# Editing a minibinder against a GNAT family N-acetyltransferase

The target is a GNAT family N-acetyltransferase, a type of enzyme that transfers acetyl groups from acetyl-CoA. The site combines charged helices, nonpolar strand residues and proline-containing loops.

Target sequence: MAEPESCIRRHTALTSDLRSTITEVYAEVRADLLDHPNYRVDVFLERLDRHADEPGWAAVMAYTLEGAAIGYAYANTIGPDDRWWKRMTVPAAPRFTARDTVAVKEIGVTPAHRGVGLARRMHDALLDGRRERYATLMVNPAAGDGKVMRLYEGWGYREIGAVRPGAEAPWLVCMGRSVRMSDTFPLPGSEE

Starting binder, 64 residues in three helices: MKFDDYDFALNMYNFLEYLDDKGKDMSEEDRKEIEKKLEEFKKDYKKGSFNYKTFDEIYDFLKK

Modelled complex:
Amino acid sequence: MAEPESCIRRHTALTSDLRSTITEVYAEVRADLLDHPNYRVDVFLERLDRHADEPGWAAVMAYTLEGAAIGYAYANTIGPDDRWWKRMTVPAAPRFTARDTVAVKEIGVTPAHRGVGLARRMHDALLDGRRERYATLMVNPAAGDGKVMRLYEGWGYREIGAVRPGAEAPWLVCMGRSVRMSDTFPLPGSEE
Amino acid sequence: MKFDDYDFALNMYNFLEYLDDKGKDMSEEDRKEIEKKLEEFKKDYKKGSFNYKTFDEIYDFLKK
Repeated sequence: MAEPESCIRRHTALTSDLRSTITEVYAEVRADLLDHPNYRVDVFLERLDRHADEPGWAAVMAYTLEGAAIGYAYANTIGPDDRWWKRMTVPAAPRFTARDTVAVKEIGVTPAHRGVGLARRMHDALLDGRRERYATLMVNPAAGDGKVMRLYEGWGYREIGAVRPGAEAPWLVCMGRSVRMSDTFPLPGSEE
Repeated sequence: MKFDDYDFALNMYNFLEYLDDKGKDMSEEDRKEIEKKLEEFKKDYKKGSFNYKTFDEIYDFLKK
């Protein structure tokens, strides 16, 4: 039987209780990497607080049936002038940048609860009911030996741009999809 | 554990987002000076300073 082993709750404001719960889950998700600068808890909290102040911010939390928090994801609205688009080295087509888009900025599942489709369930709950036409995320194409990017491709994401933060840095890939899978998504190189 | 080049790329991207937020209240002249220093700082990423500092510490360094 494919009964859910978890429930998912949606939030539109970063209360102090939610902030604490997300932080605890983050520390478990990244437990092996907390000494790395990008994964330090204080670095995460700084961007969580900034992102939570952006328009259209929403988060989802996943819980076991016993009430333990085991996953989170969040997104916010980005407008045409957002730094998300302006930082692209390989720019996204104007159809993605000309209107509001939802940027999925964090998805995390604790190690013991991976591999059962929870990240996809959280992502789908995060996009459910959003008014934006498109969703976008940034991915390290080497994460999990390419498995993370292939996972996002399986959710309907396609490459729409790329960023190289420094001249010798590897590329980060910007991906996009339609918020509603029933909507048409423009293929790379198609008429804008 | 050692960082790979992708950890640096992601950390730099997150710092650029932080810096853009700080820049909302900056004069254009101050912003240009910080961007110039940042380009020099990016060339030295292998020295490890960027990878072991908070964003506030990096920002304070660039403001000097």

All structures and changes in binding described here come from computation, not measurement. Each variant is made from, and compared with, the best design so far.

1. The first variant combines A9E, L16F and E17S in the binder's first helix. Ala9 sits against target Pro165, Pro170 and Leu172, and Leu16 against target Arg87 and Pro165. Glu17 forms salt bridges with target Arg50 and Lys105 and hydrogen-bonds to His51. The predicted verdict is strongly detrimental, and no reliable bound structure emerges. Lost salt bridges or a charge in a nonpolar niche could be responsible.

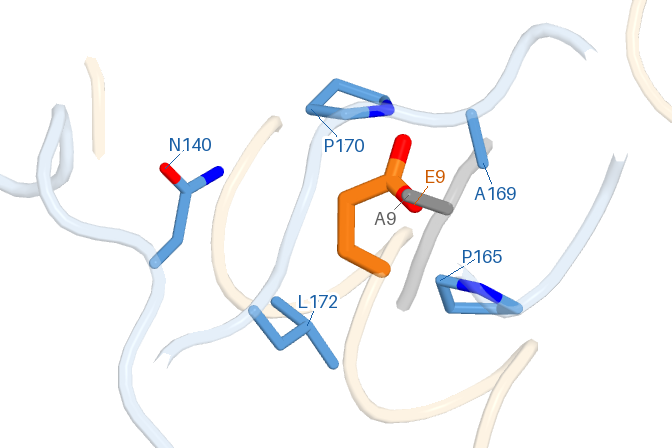
A9E near target Pro165, Pro170 and Leu172, with the old side chain gray, the new one orange and target residues blue. These views use one predicted model apiece and draw its polar contacts as dashes; the discussion ignores those that don't recur across predictions.

2. Next come Y6F, Y18A and D56F. Binder Tyr6 touches target Asn140, Pro141, Ala142 and Pro170, Tyr18 meets target Glu46, and Asp56 has no lasting partner. The edits render the binder far less sticky in the prediction. Its placement is too uncertain to show why.

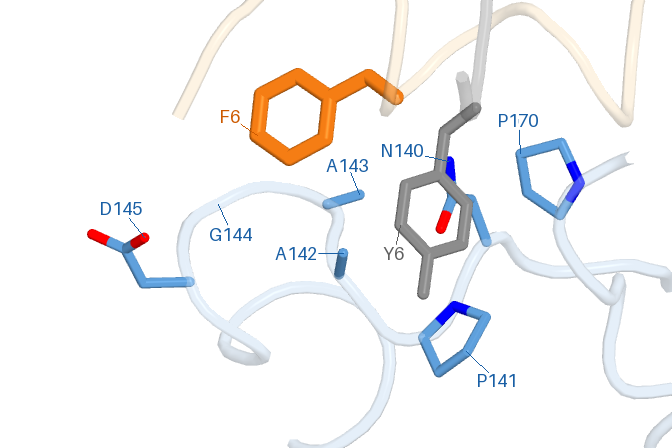
Y6F beside target Asn140, Pro141, Ala142 and Pro170.

3. L16F and F55M alter binder Leu16, beside target Arg87 and Pro165, and binder Phe55, which rests on target Val43. The predicted interface is worse than that of the best design so far. No dependable structure results, but both edits stay nonpolar, so shape may matter.

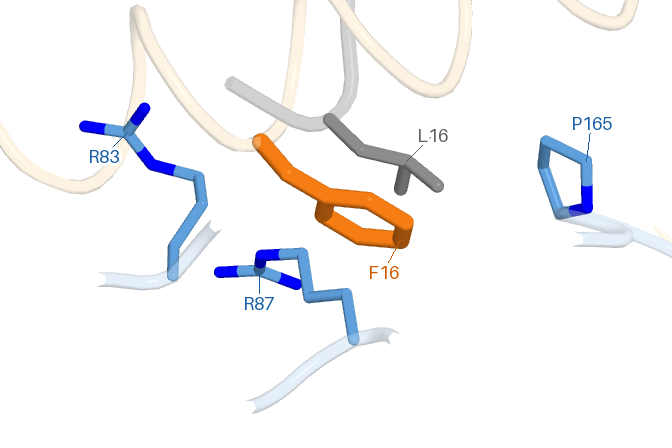
L16F with target Arg83, Arg87 and Pro165.

4. A9Y and E17W put rings at binder Ala9, by the target prolines, and binder Glu17, the partner of target Arg50 and Lys105. The computed interaction is greatly weakened, with no trustworthy arrangement. As in variant 1, crowding and lost charge pairing are plausible causes that cannot be separated.

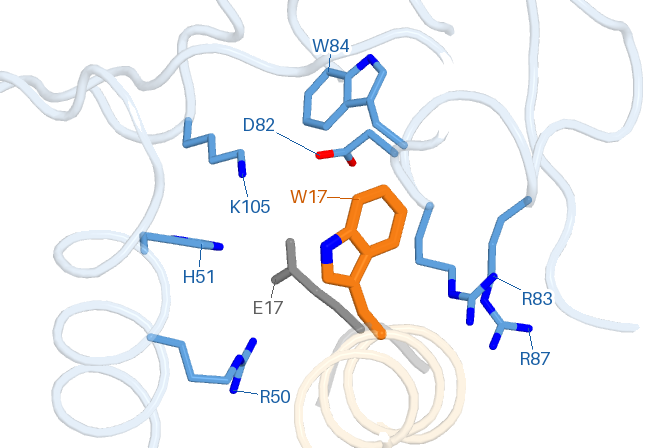
E17W among target Arg50, His51, Arg83 and Lys105.

5. M1R, Y6R and D21R introduce arginines. Binder Met1 grazes target His36, Tyr6 lies along the target's Asn140 loop, and Asp21 touches target Arg50. The set is predicted to hurt binding and leaves the geometry unresolved. Added positive charge may suit this arginine-rich site poorly.

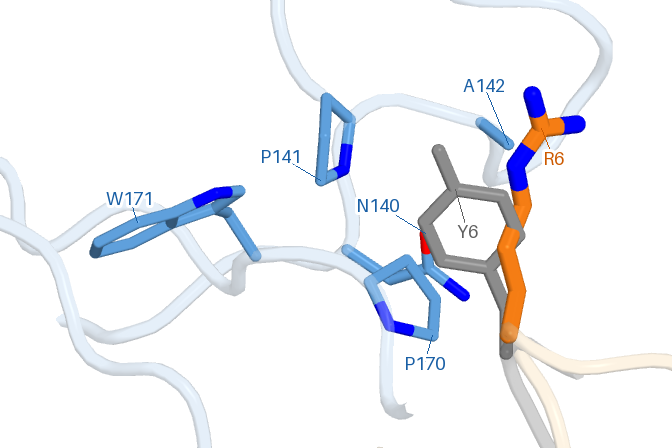
Y6R near target Asn140, Pro141 and Pro170.

6. F8Y and Y18A change binder Phe8, against target Ala169, and binder Tyr18, against target Glu46. In a word, the prediction is better, and both edits are carried forward. Tyr8 still meets Ala169, while Ala18 only brushes target Glu46 and Arg50. Binder Asp21 gains a salt bridge to Arg50 and binder Asn11 a hydrogen bond to target Asn38's backbone, though some contacts with target Pro165 and Val43 disappear. The helix may be settling differently.

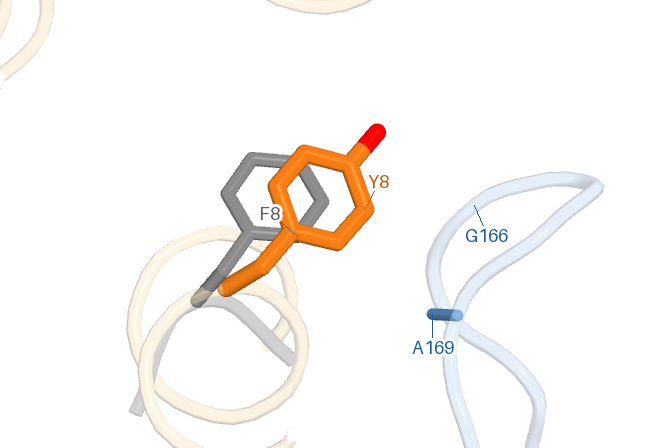
F8Y beside target Gly166 and Ala169.

7. Y6F, N11A and Y59F each remove a polar group. Binder Tyr6 lies by target Asn140, Asn11 bonds to target Asn38, and Tyr59 touches target Pro37 and Val43. The computed verdict is strongly beneficial, and all three are kept. Phe6 retains its neighbors, Ala11 skims Asn38, and Phe59 lies against target Asp42, Val43 and Glu46. Binder Asp7 gains a backbone hydrogen bond to Asn38, and binder Leu10 meets target Asn38 and Tyr39, suggesting a better fit along that loop. With Y6F and Y18A both adopted, D56F becomes the suspect in variant 2.

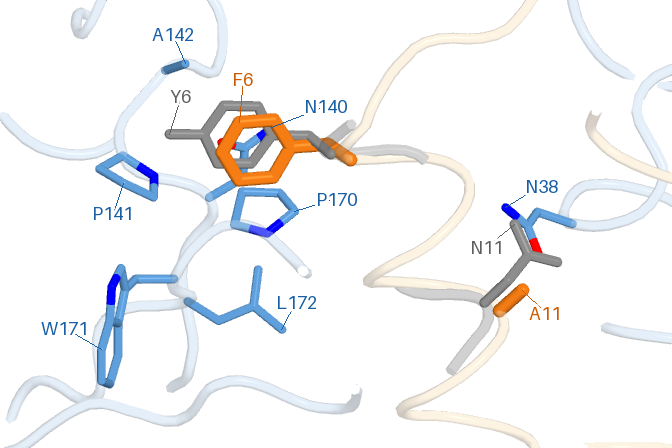
Y6F and N11A with target Asn38, Asn140 and Pro170.

8. This variant carries K42R, D56Y and F59Y. Binder Lys42 touches target Ala167, Asp56 pairs with target Arg40, and Phe59 covers target Val43. The modelled binder becomes less sticky. Arg42 pairs with target Glu168 and Tyr59 bonds to target Asp42's backbone, but Tyr56 merely rests on target Pro37 and Arg40. Losing Asp56's salt bridge, and another from binder Lys22 to target Glu46, may outweigh the gains.

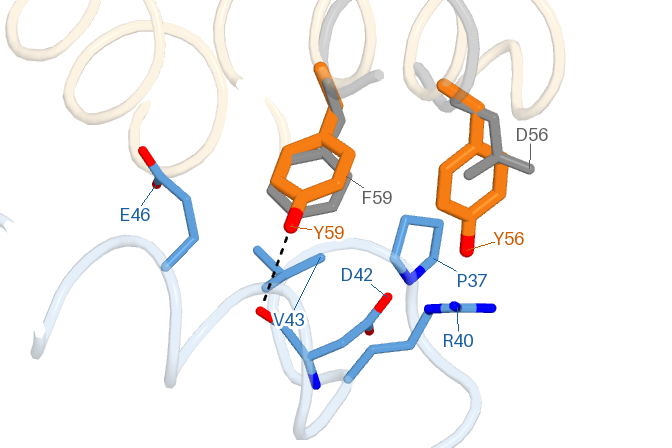
F59Y and D56Y near target Arg40, Asp42 and Val43.

9. F6Y, F15H and Y45T come together. Binder Phe6 meets the target's Asn140 loop, Phe15 has no persistent target contact, and Tyr45 grazes target Glu168 and Pro170. The predicted interface is far worse, with no credible placement. The old contacts explain little, though F15H might disturb the binder's own fold.

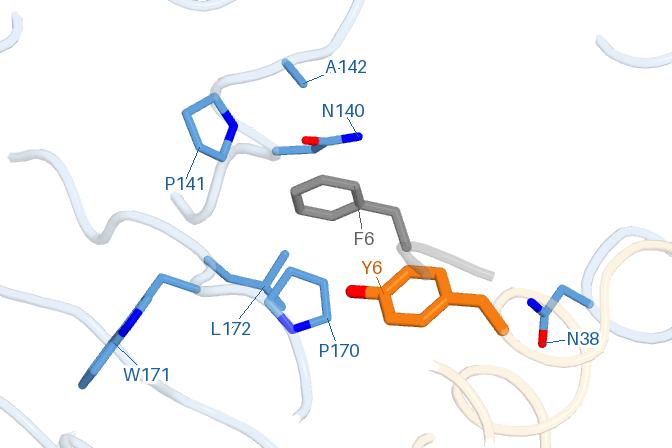
F6Y near target Asn140 and Pro170, with the variant laid onto the earlier design's pose.

10. F6Y now accompanies K42S and F59H, changing binder residues that touch target Asn140, Ala167 and Val43, respectively. The predicted interaction is preserved, and the edits are not adopted. Tyr6 keeps its neighbors and adds target Leu172, Ser42 loses contact, and His59 hydrogen-bonds to target Asp42. This suggests that F6Y alone does not explain variant 9.

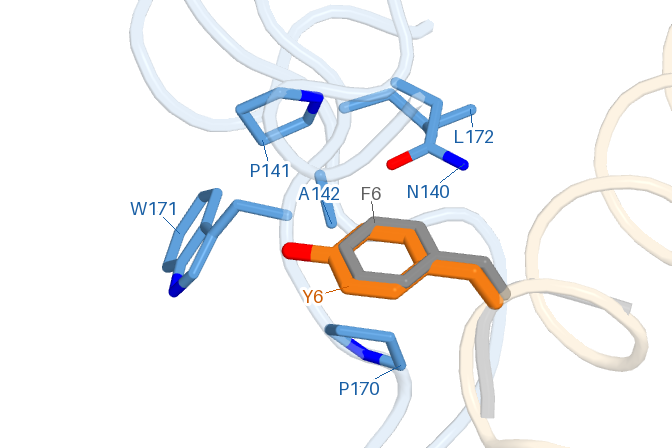
F6Y beside target Asn140, Pro170 and Leu172.

11. The edits are D21S, K42T and Y52E. Binder Asp21 pairs with target Arg50 and Arg83 but lies near target Glu54, Lys42 touches target Ala167, and Tyr52 meets target Pro37. The set is predicted to help binding and is carried forward. Ser21 stays against Arg50, Thr42 skims Ala167, and Glu52 retains Pro37. Binder Tyr45 gains a hydrogen bond to target Glu168's backbone, and binder Tyr8 reaches target Gly166. These gains and less repulsion from Glu54 may offset the lost salt bridges.

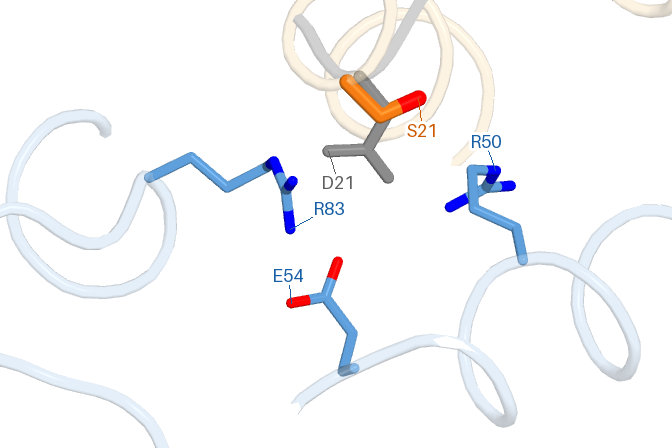
D21S among target Arg50, Glu54 and Arg83.

12. D7T, E17W and F55L follow. Binder Asp7 bonds to target His36 and Asn38, Glu17 pairs with target Arg50 and Lys105, and Phe55 touches target Pro37, Asn38 and Val43. In short, the prediction is far worse, without a reliable complex. Every variant replacing Glu17 has fared this way, which suggests its importance without isolating it.

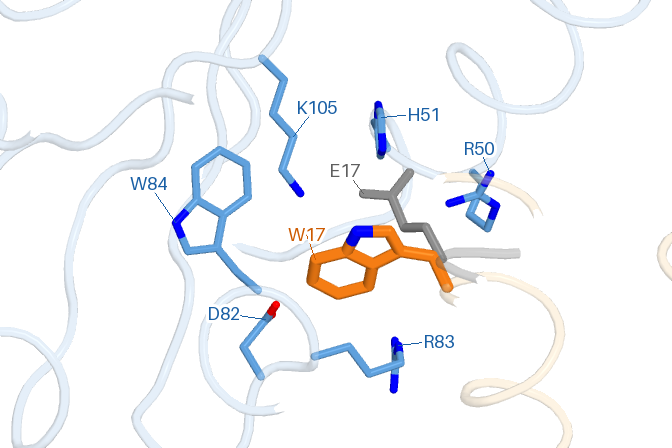
E17W near target Arg50, His51 and Lys105.

13. M1N and A18W replace binder Met1, against target Asp35 and His36, and binder Ala18, just within reach of target Glu46 and Arg50. The computed verdict is inconsequential, and neither is kept. Asn1 loses contact, while Trp18 lies against both its neighbors and hydrogen-bonds to Glu46. Position 18 apparently accepts bulk, so relief of crowding is a doubtful explanation for variant 6.

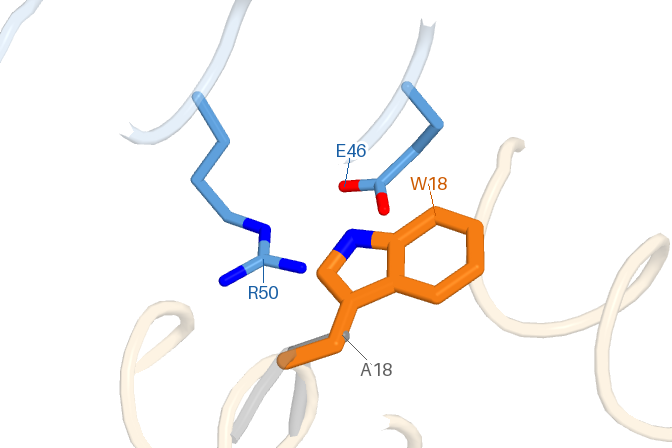
A18W beside target Glu46 and Arg50.

14. L16S, S21L and F59Y alter binder residues touching target Arg87, Arg50 and Val43, respectively. They are expected to render the binder less sticky. Ser16 only grazes target Arg83 and Arg87, Leu21 keeps Arg50, and Tyr59 again bonds to target Asp42's backbone. Reduced packing at position 16 may be the cost, though F59Y is also shared with variant 8.

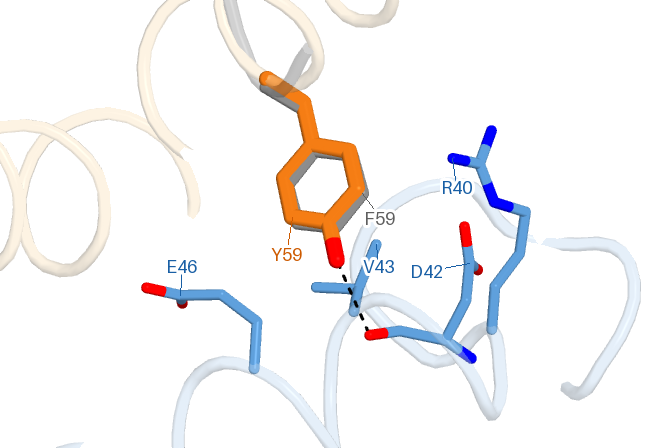
F59Y with target Asp42, Val43 and Glu46.

15. S21V and K46R change binder Ser21, on target Arg50, and binder Lys46, which brushes target Ala167 and Glu168. The predicted interface about equals that of the best design so far, which stays. Val21 adds contact with target Arg83, and Arg46 remains peripheral. The serine hydroxyl seems dispensable.

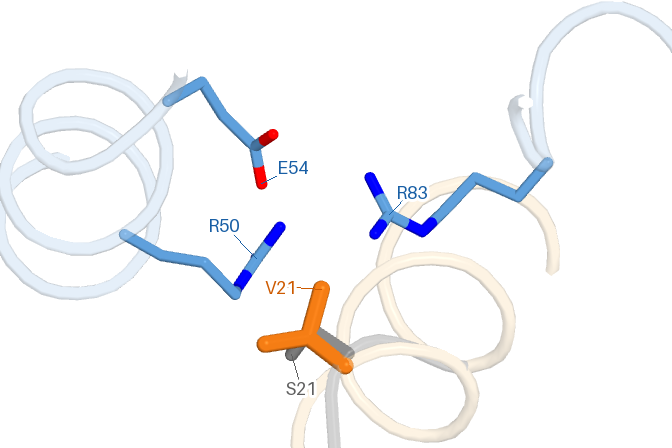
S21V near target Arg50, Glu54 and Arg83.

16. Y8M, L10W and Y45R are combined. Binder Tyr8 touches target Gly166 and Ala169, Leu10 meets target Asn38 and Tyr39, and Tyr45 bonds to target Glu168. The modelled interaction is weakened. Trp10 reaches target Met138, Val139, Asn140 and Leu172, but Met8 and Arg45 disengage. The new packing probably cannot repay the contacts lost on both loops.

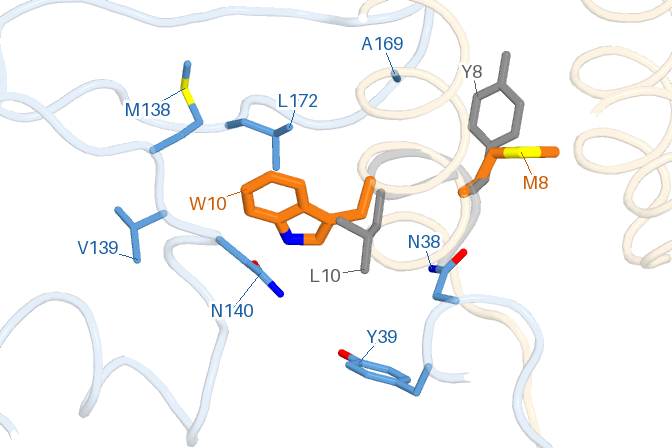
L10W and Y8M with target Asn38, Met138, Ala169 and Leu172.

17. M1H and F55I replace binder Met1, beside target Asp35 and His36, and binder Phe55, spanning target Pro37, Asn38 and Val43. The pair is predicted to hurt binding. His1 hydrogen-bonds to His36 and touches target Leu33, but Ile55 keeps only Pro37. The smaller side chain may cover too little, consistent with variants 3 and 12.

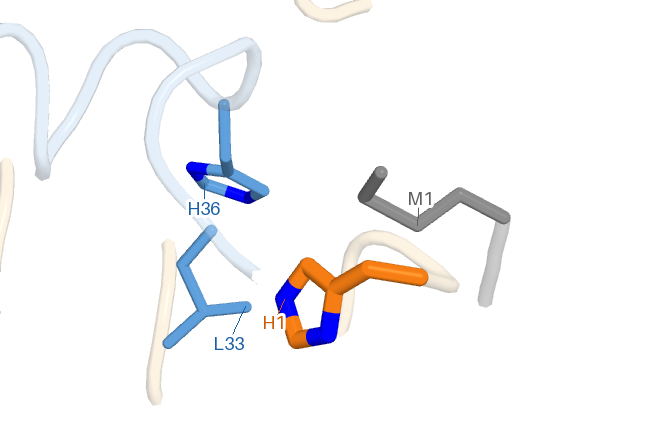
M1H near target Leu33 and His36, with the old binder laid onto the new pose.

18. S21A and E52Q edit binder Ser21, on target Arg50, and binder Glu52, on target Pro37. In a word, the prediction is neutral, and neither is adopted. Both contacts persist, suggesting that neither the hydroxyl nor the charge is essential.

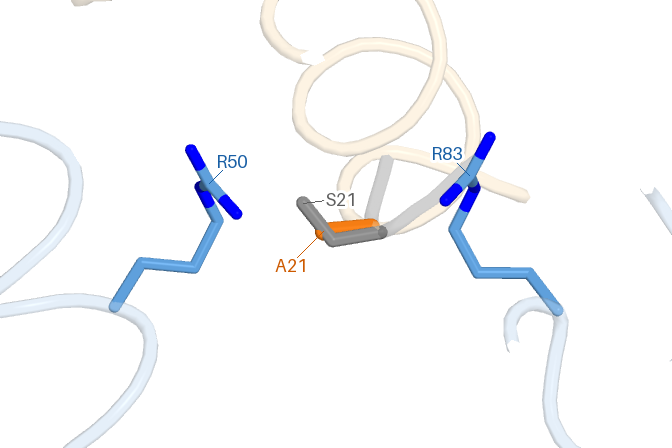
S21A beside target Arg50 and Arg83.

The overall best is variant 11, which carries Y6F, F8Y, N11A, Y18A, D21S, K42T, Y52E and Y59F. It is predicted to bind far better than the start, with a confidently modelled interface.

Final sequence: MKFDDFDYALAMYNFLEALDSKGKDMSEEDRKEIEKKLEEFTKDYKKGSFNEKTFDEIFDFLKK

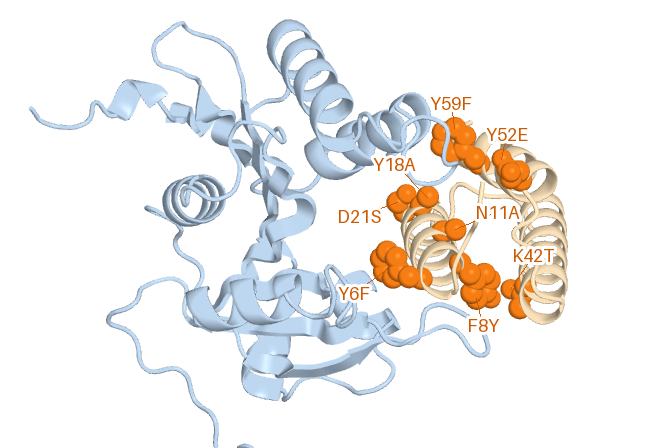
The final complex, with the target pale blue, the binder pale orange and side chains that differ from the start as orange spheres.

The predictions favor a first helix that matches both halves of the site, although grouped edits leave individual roles inferred. On the charged side, binder Glu17 pairs with target Arg50 and Lys105, while binder Asp20 and Leu16 meet target Arg87. On the nonpolar side, the binder's small Ala9 and aromatic Phe6 and Tyr13 cover the region around target Pro165, Pro170 and Leu172.

Around that helix's central contacts, the predictions favor binder Tyr8 and Tyr45 on the target's Glu168 loop, and binder Asp7 and Leu10 on its Asn38 loop. The third helix does best with phenylalanine at 55, an acid at 56 facing target Arg40, and phenylalanine or perhaps histidine at 59. Small neutral residues suit position 21. They disfavor combinations that remove Glu17, enlarge Ala9, replace Leu16, Phe55 or Asp56, or add several arginines, and an extra hydrogen bond does not guarantee better predicted binding.